The starting design is a 67-residue minibinder modelled against TrsI, a topoisomerase 1A-like protein from Lactobacillaceae. It pairs its single strand with a target strand and lays three helices on the adjoining surface.

Target sequence: MQAKNVQKGSQSGLIKDVQKQGKKRASPQLFSLSSLQSAMNKRYHASASQTLAAIQSLYEAKFLSYPRTDCAYITDEEFEYLVANLTKYLGLVSKPVALTNTTPNKRYVNGKKVEEHYAIIMTKVVPTKEKLASLPKIQQQVYDLVLRTTLAMFADPYEYEVASRILCK

Starting binder: QITARPVKNGHVELLLPEALDFAEDLVAAGGKSDGVEDSDDEARRPHTAEEDRDFLQAVRLYLASQQ

A model of the two together, with the target as the first chain:
Amino acid sequence: MQAKNVQKGSQSGLIKDVQKQGKKRASPQLFSLSSLQSAMNKRYHASASQTLAAIQSLYEAKFLSYPRTDCAYITDEEFEYLVANLTKYLGLVSKPVALTNTTPNKRYVNGKKVEEHYAIIMTKVVPTKEKLASLPKIQQQVYDLVLRTTLAMFADPYEYEVASRILCK
Amino acid sequence: QITARPVKNGHVELLLPEALDFAEDLVAAGGKSDGVEDSDDEARRPHTAEEDRDFLQAVRLYLASQQ
């Protein structure tokens, strides 16, 4: 079988200088409370309590789903409304991005994994840019992280190529 | 030297609109599922340090090309 596997002895000595391998990395899981608190702390140095208060305010404004969840999944129902509102969510992102993957993927969409509450995502109520800009900065940052992470589920995986050197002789 | 290069930006364009420090946050988020109890079927094992380094290198090259 693998004729070219490293082997014994002498051979496979003639080899390309470089072997290239394609790699893909899926987007992050959707946020639970703890993972959003961790992301806000790492990115913006917000405390867990500051982040929770910001999420709670956004939930009360109807912009985000319920904050006290340990789940990183959504059901097909949430997936469907996110797809239906994609154009509105994309209007809030400053850079155009192709969101071509609208088929549910068990990495994110799995109703069997959702018990009381699904992940923290946007709701059908999409604020205007002006409304967002009027909010306290930490609320803007929370909404932006949730928005970008949720939309990343619809983007293609990140693809990159790794070169490795094959020893000759 | 350079061992990894971007091919398709995918979700990185949404997650990393700015500086390299954000790339490290993305790596942390992506590796979080290595919480063992969380083998929720995404047959995805934890990323190794080398895999994360290659991913960050590719992201750095993408960001540099946005000059």

The binder's strand hydrogen-bonds to the backbone of target Glu159, Glu161 and Ala163. Its first helix sets His11 against target loops, its second lies by target Lys42 and Arg43, and its third covers target Arg25, Tyr158 and Tyr160. All structures and outcomes here are computed predictions, untested by experiment. Each design mutates the best binder so far, called the template.

Problem: Binder Val27 grazes target Arg25, and binder His47 rests against it. After V27A and H47F, how well is this binder predicted to bind?

Solution: Probably far less well than before. The model cannot place it confidently, and neither mutation can be blamed alone.

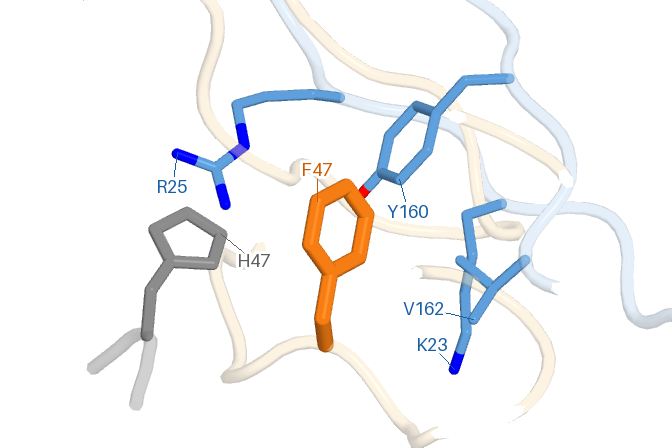
H47F overlaid on the template's pose near target Arg25 and Tyr160, with the old side chain gray, the new one orange and target residues blue. Throughout, dashed lines are the polar contacts of just the one model drawn; only those that persist from model to model count as bonds in the text.

Problem: Asp52, in the binder's third helix, forms a salt bridge with target Arg25. Where is D52W expected to land relative to the template?

Solution: Far below it, with no reliable pose. A bulky indole probably makes a poor substitute for a small polar partner of the arginine.

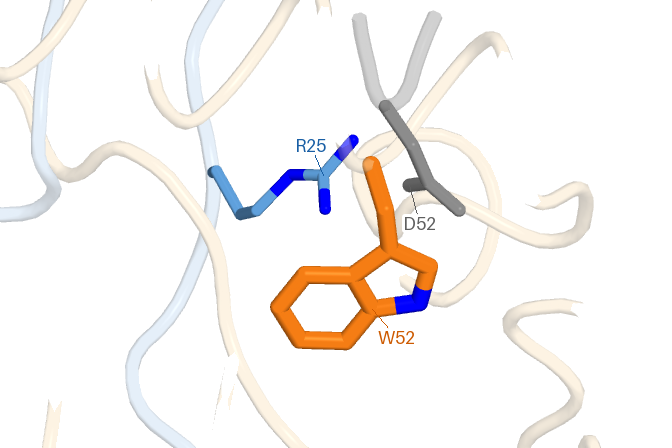
D52W overlaid on the template's pose beside target Arg25.

Problem: Glu13, in the binder's first helix, only brushes target Lys95 and Val97. Is E13M predicted to give the better binder?

Solution: No, a worse one, whose placement is uncertain. Losing a negative charge near the lysine may matter, but such faint contacts explain little.

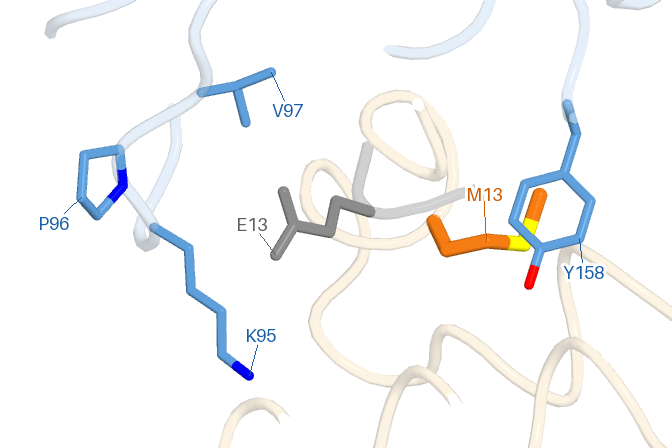
E13M near target Lys95, Pro96 and Val97.

Problem: Phe22, in the binder's second helix, leans on target Arg43. Does F22Y reduce the predicted affinity?

Solution: Yes, it does. Tyrosine adds only a hydroxyl, which may be costly to bury, though there is no trustworthy pose to confirm this.

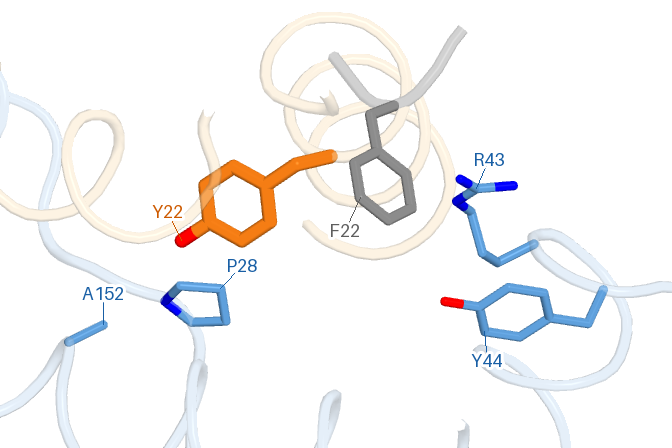
F22Y overlaid on the template's pose near target Pro28, Arg43 and Tyr44.

Problem: Binder His11 hydrogen-bonds to the backbone of target Arg25, Ala26, Ser27 and Tyr158, while binder Glu13 is peripheral. Is the design with H11N and E13Q expected to bind more poorly than the template?

Solution: Yes, more poorly, and no clear binding mode emerges. Asparagine may be unable to span the loops as histidine does, but the lost glutamate charge could also contribute.

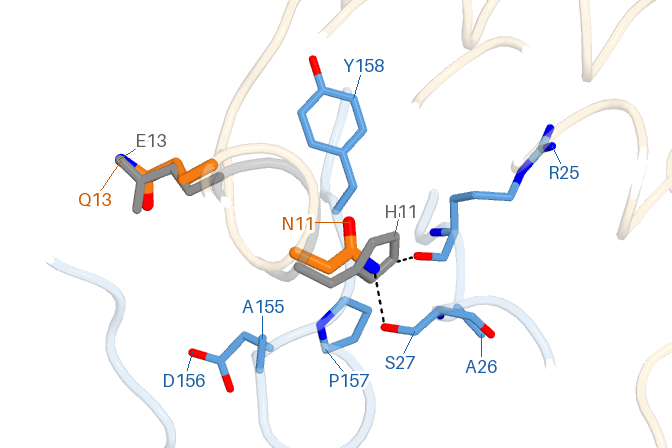
H11N and E13Q with target Arg25, Ala26, Ser27 and Tyr158.

Problem: Binder Phe22 touches target Arg43, and binder His47 touches target Arg25. How do F22E and H47Y together affect the prediction?

Solution: The design probably underperforms the template by a wide margin. It docks in no convincing way, so the cause is unresolved, and the starting design remains the template.

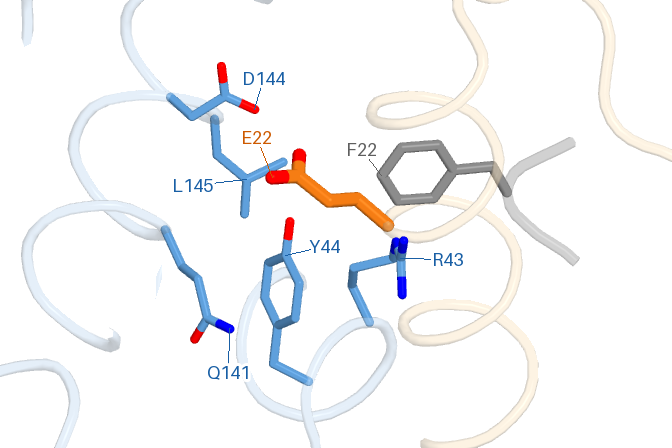
F22E overlaid on the template's pose near target Arg43, Asp144 and Leu145.

Problem: Leu26, in the binder's second helix, sits against target Pro28. After L26H, how well is this binder expected to bind?

Solution: Probably about as well as before. Histidine hydrogen-bonds to target Arg107 and the backbone of target Ala26, perhaps offsetting the lost nonpolar contact. The template keeps leucine.

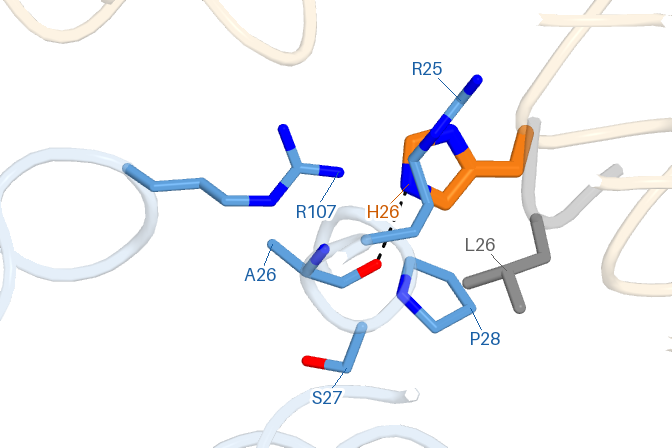
L26H near target Ala26, Pro28 and Arg107, with the old binder overlaid on the new pose.

Problem: Binder Val27, on the same helix, hardly reaches target Arg25. Where does the model put V27Y relative to the template?

Solution: On par, so it is not kept. Tyrosine lies against target Arg25 and Pro28, but binder His11 loses its hydrogen bond to target Ala26. Gain and loss may cancel.

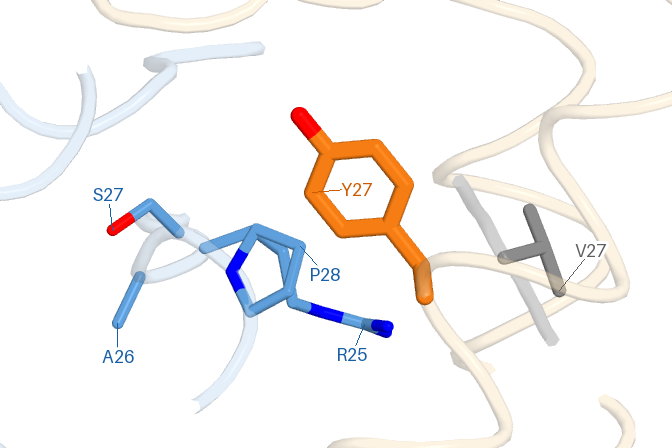
V27Y beside target Arg25 and Pro28.

Problem: Ala58, in the binder's third helix, touches target Tyr158 and Tyr160, and its backbone hydrogen-bonds to the former. Is A58S predicted to give the better binder?

Solution: Yes, far better. Serine retains those contacts and adds a side-chain hydrogen bond to target Tyr158, while binder Glu13 settles against target Val97. The small hydroxyl probably supplies a polar partner without crowding the rings. This design becomes the template.

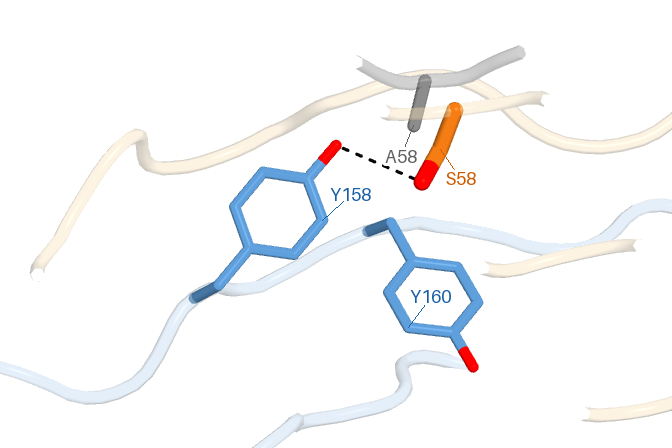
A58S beside target Tyr158 and Tyr160.

Problem: In this template, binder Phe22 contacts target Pro28, Arg43 and Leu145. Does F22W reduce the computed affinity?

Solution: Yes, it reduces it. Tryptophan additionally reaches target Thr149, but binder Leu15 loses touch with target Pro28. In this pose, the larger ring may disturb its neighbor's packing.

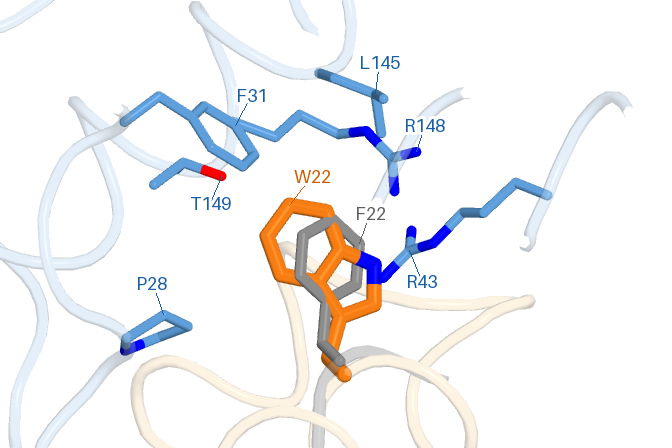
F22W among target Pro28, Arg43, Leu145 and Thr149.

Problem: Arg5, on the binder's strand, meets target Glu161 through backbone pairing, packing and a salt bridge. Is R5K predicted to make a poorer binder than the template?

Solution: Yes, a poorer one. Lysine preserves all those interactions, so local contacts do not explain the result, although elsewhere binder Asp21 parts from target Arg43.

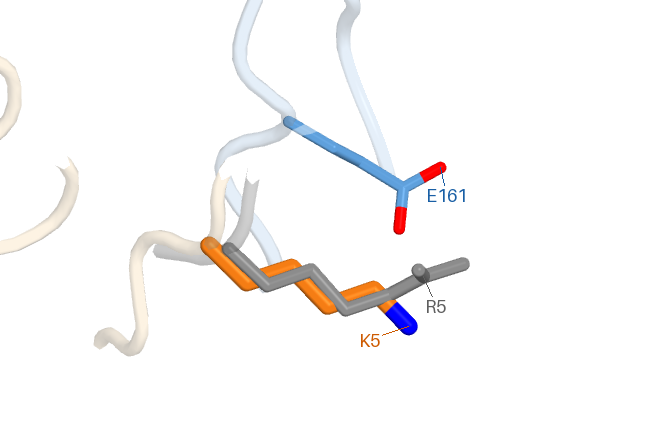
R5K beside target Glu161.

Problem: Ser39, in a binder loop, skims target Lys106. How does S39D compare with the template in the model?

Solution: It probably matches the template and is set aside. Aspartate finds no lasting target contact, suggesting that a nearby lysine is not enough to secure a salt bridge.

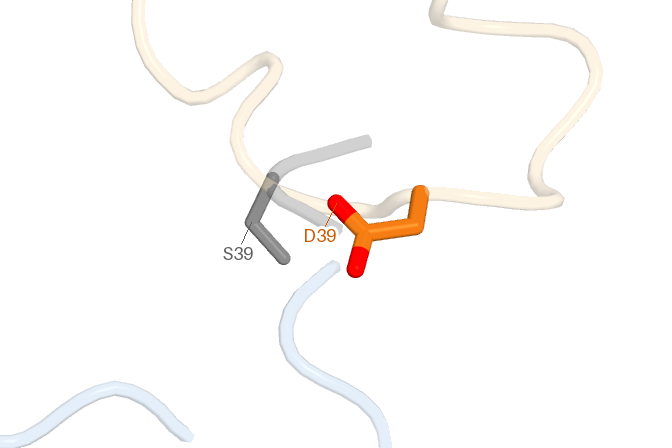
S39D with the old binder overlaid on the new pose and no target residue close enough to draw.

Problem: Ile2, on the binder's strand, has no stable target contact, while binder Asp52 pairs with target Arg25. After I2T and D52N, how well is this binder predicted to bind?

Solution: Probably better than before. Threonine, which suits strands, touches target Val162, and asparagine replaces the salt bridge with a hydrogen bond to target Arg25. Contacts around target Arg148 also rearrange. Either mutation could be responsible, and both enter the template.

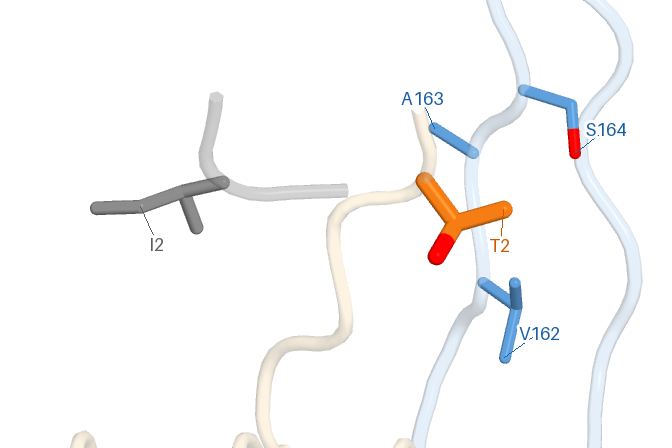
I2T near target Val162 and Ser164, with the old binder overlaid on the new pose.

Problem: His47, in a binder loop, still rests on target Arg25. Where is H47Q expected to land relative to the template?

Solution: On par, so histidine stays. Glutamine keeps the packing and adds a hydrogen bond to the arginine. Binder Ala43 gains contacts too, but binder Asp38 loses a salt bridge to target Lys113, possibly evening the balance.

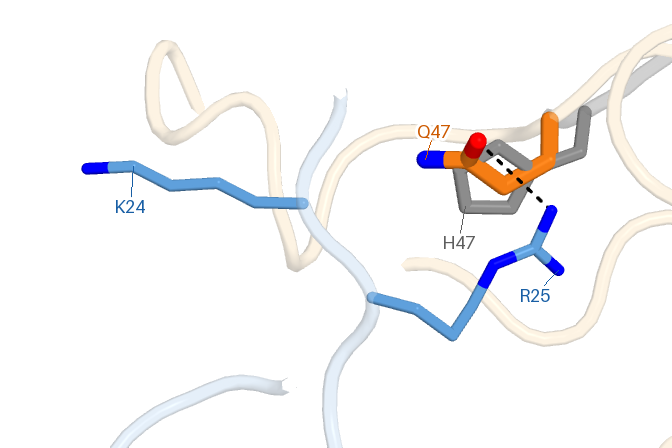
H47Q beside target Lys24 and Arg25.

Problem: Binder Gly10 lightly touches the target loop from Ala155 to Pro157, and binder His47 meets target Arg25. Are G10Y and H47W together predicted to give the better binder?

Solution: No, a worse one. Tyrosine contacts target Asp156 and tryptophan stays on the arginine, but binder His11 loses its backbone hydrogen bond to that aspartate. Glycine's flexibility may help position His11, though this design does not isolate it.

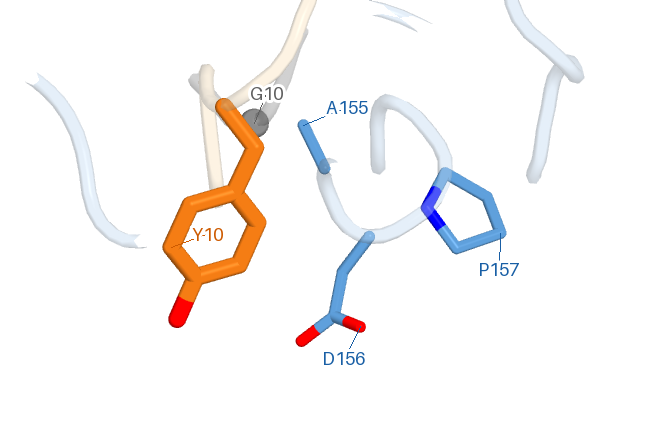
G10Y beside target Ala155, Asp156 and Pro157.

Problem: Binder Phe22 now lies against target Ser27 and Pro28. Does F22R reduce the modelled affinity?

Solution: No, it leaves it about as is. Arginine still touches the proline and hydrogen-bonds to the backbone of target Ala26, but repulsion from nearby target Arg107 may cancel any benefit. The template is unchanged.

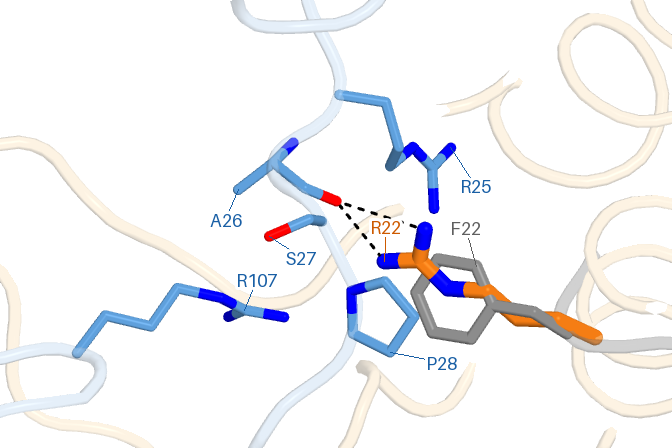
F22R near target Ala26, Pro28 and Arg107.

Problem: With binder Phe22 sitting on target Ser27 and Pro28, is F22W expected to make a poorer binder than the current template?

Solution: No, a better one, and it becomes the template. Tryptophan covers target Arg25, Ser27 and Pro28, while binder His11 trades a hydrogen bond to target Tyr158 for one to target Ala26. The same mutation hurt when this position faced target Arg43 and Leu145, so the shifted setting after I2T and D52N probably accommodates the indole better.

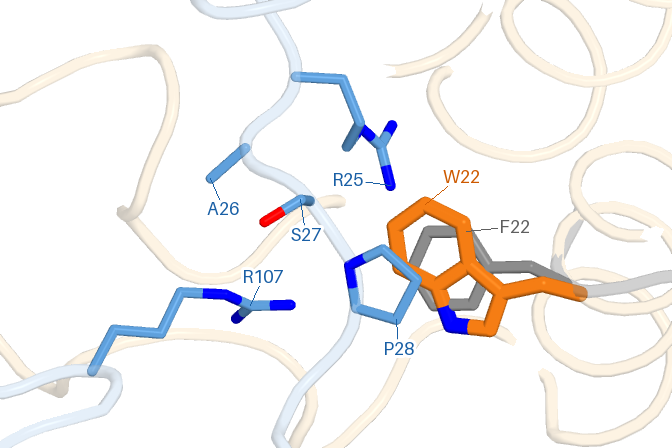
F22W beside target Arg25, Ser27 and Pro28.

Problem: Asn9, in the loop after the binder's strand, makes only glancing contact with target Tyr158. How does N9K affect the prediction?

Solution: The design probably matches the template and is not adopted. Lysine is just as loosely engaged, and contacts elsewhere come and go, so this side chain seems to contribute little.

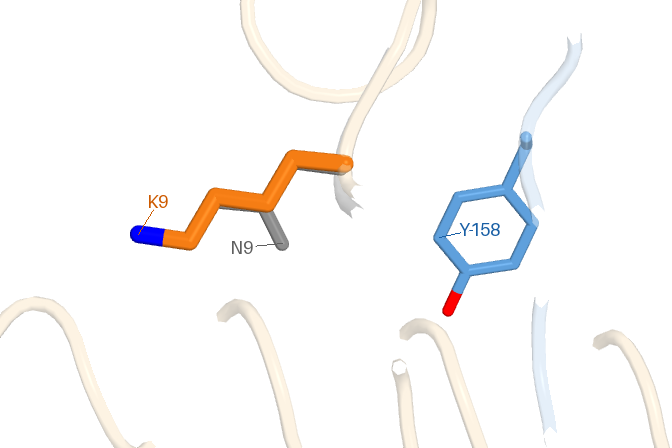
N9K near target Tyr158.

Problem: Binder Ser58 nestles against target Tyr158 and Tyr160, with its hydroxyl hydrogen-bonded to the former. After S58P, how well is this binder expected to bind?

Solution: Probably far less well than before. Proline keeps the packing and the backbone hydrogen bond but lacks the hydroxyl. Having no amide hydrogen, it may also distort the third helix.

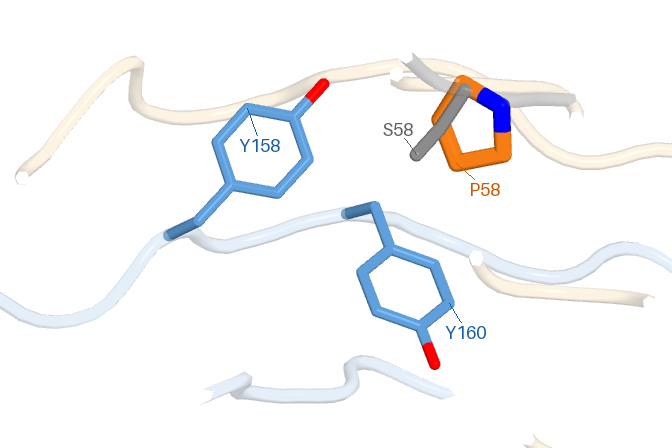
S58P beside target Tyr158 and Tyr160.

The best design overall carries I2T, F22W, D52N and A58S. It is predicted to be far better than the start, and its interface is modelled with confidence.

Final binder: QTTARPVKNGHVELLLPEALDWAEDLVAAGGKSDGVEDSDDEARRPHTAEENRDFLQSVRLYLASQQ

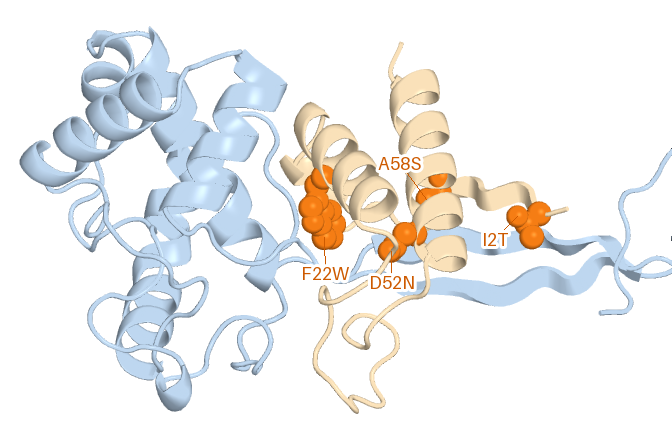
The final complex, with the target pale blue, the binder pale orange and the side chains changed by I2T, F22W, D52N and A58S as orange spheres.

The predictions favor a binder whose strand pairs along target Glu159 to Arg165, with arginine rather than lysine at binder position 5. In the first helix, the best design keeps Glu13, uses His11 to bridge the target's loops, and sets Leu14 and Leu15 against target Arg148 and Ala152. Acidic residues on its second helix meet target Lys42, Arg43 and Arg148.

Target Tyr158 and Tyr160 take the aromatic ring of binder Phe55 and, most clearly, prefer a small hydroxyl at binder position 58. Target Arg25 appears to suit a compact polar partner at binder position 52, with asparagine there favored in combination with Thr2. Binder position 22 benefits from tryptophan when it faces target Arg25 to Pro28, but not when it faces target Arg43 and Leu145.

On the binder, the predictions argue against proline at 58, tryptophan at 52 and, in the starting pose, tyrosine at 22. They also suggest caution in replacing Gly10 or His11 or putting larger aromatics at 47, although those changes appear only in paired mutations. An added contact is best judged alongside whatever the rest of the interface gives up for it.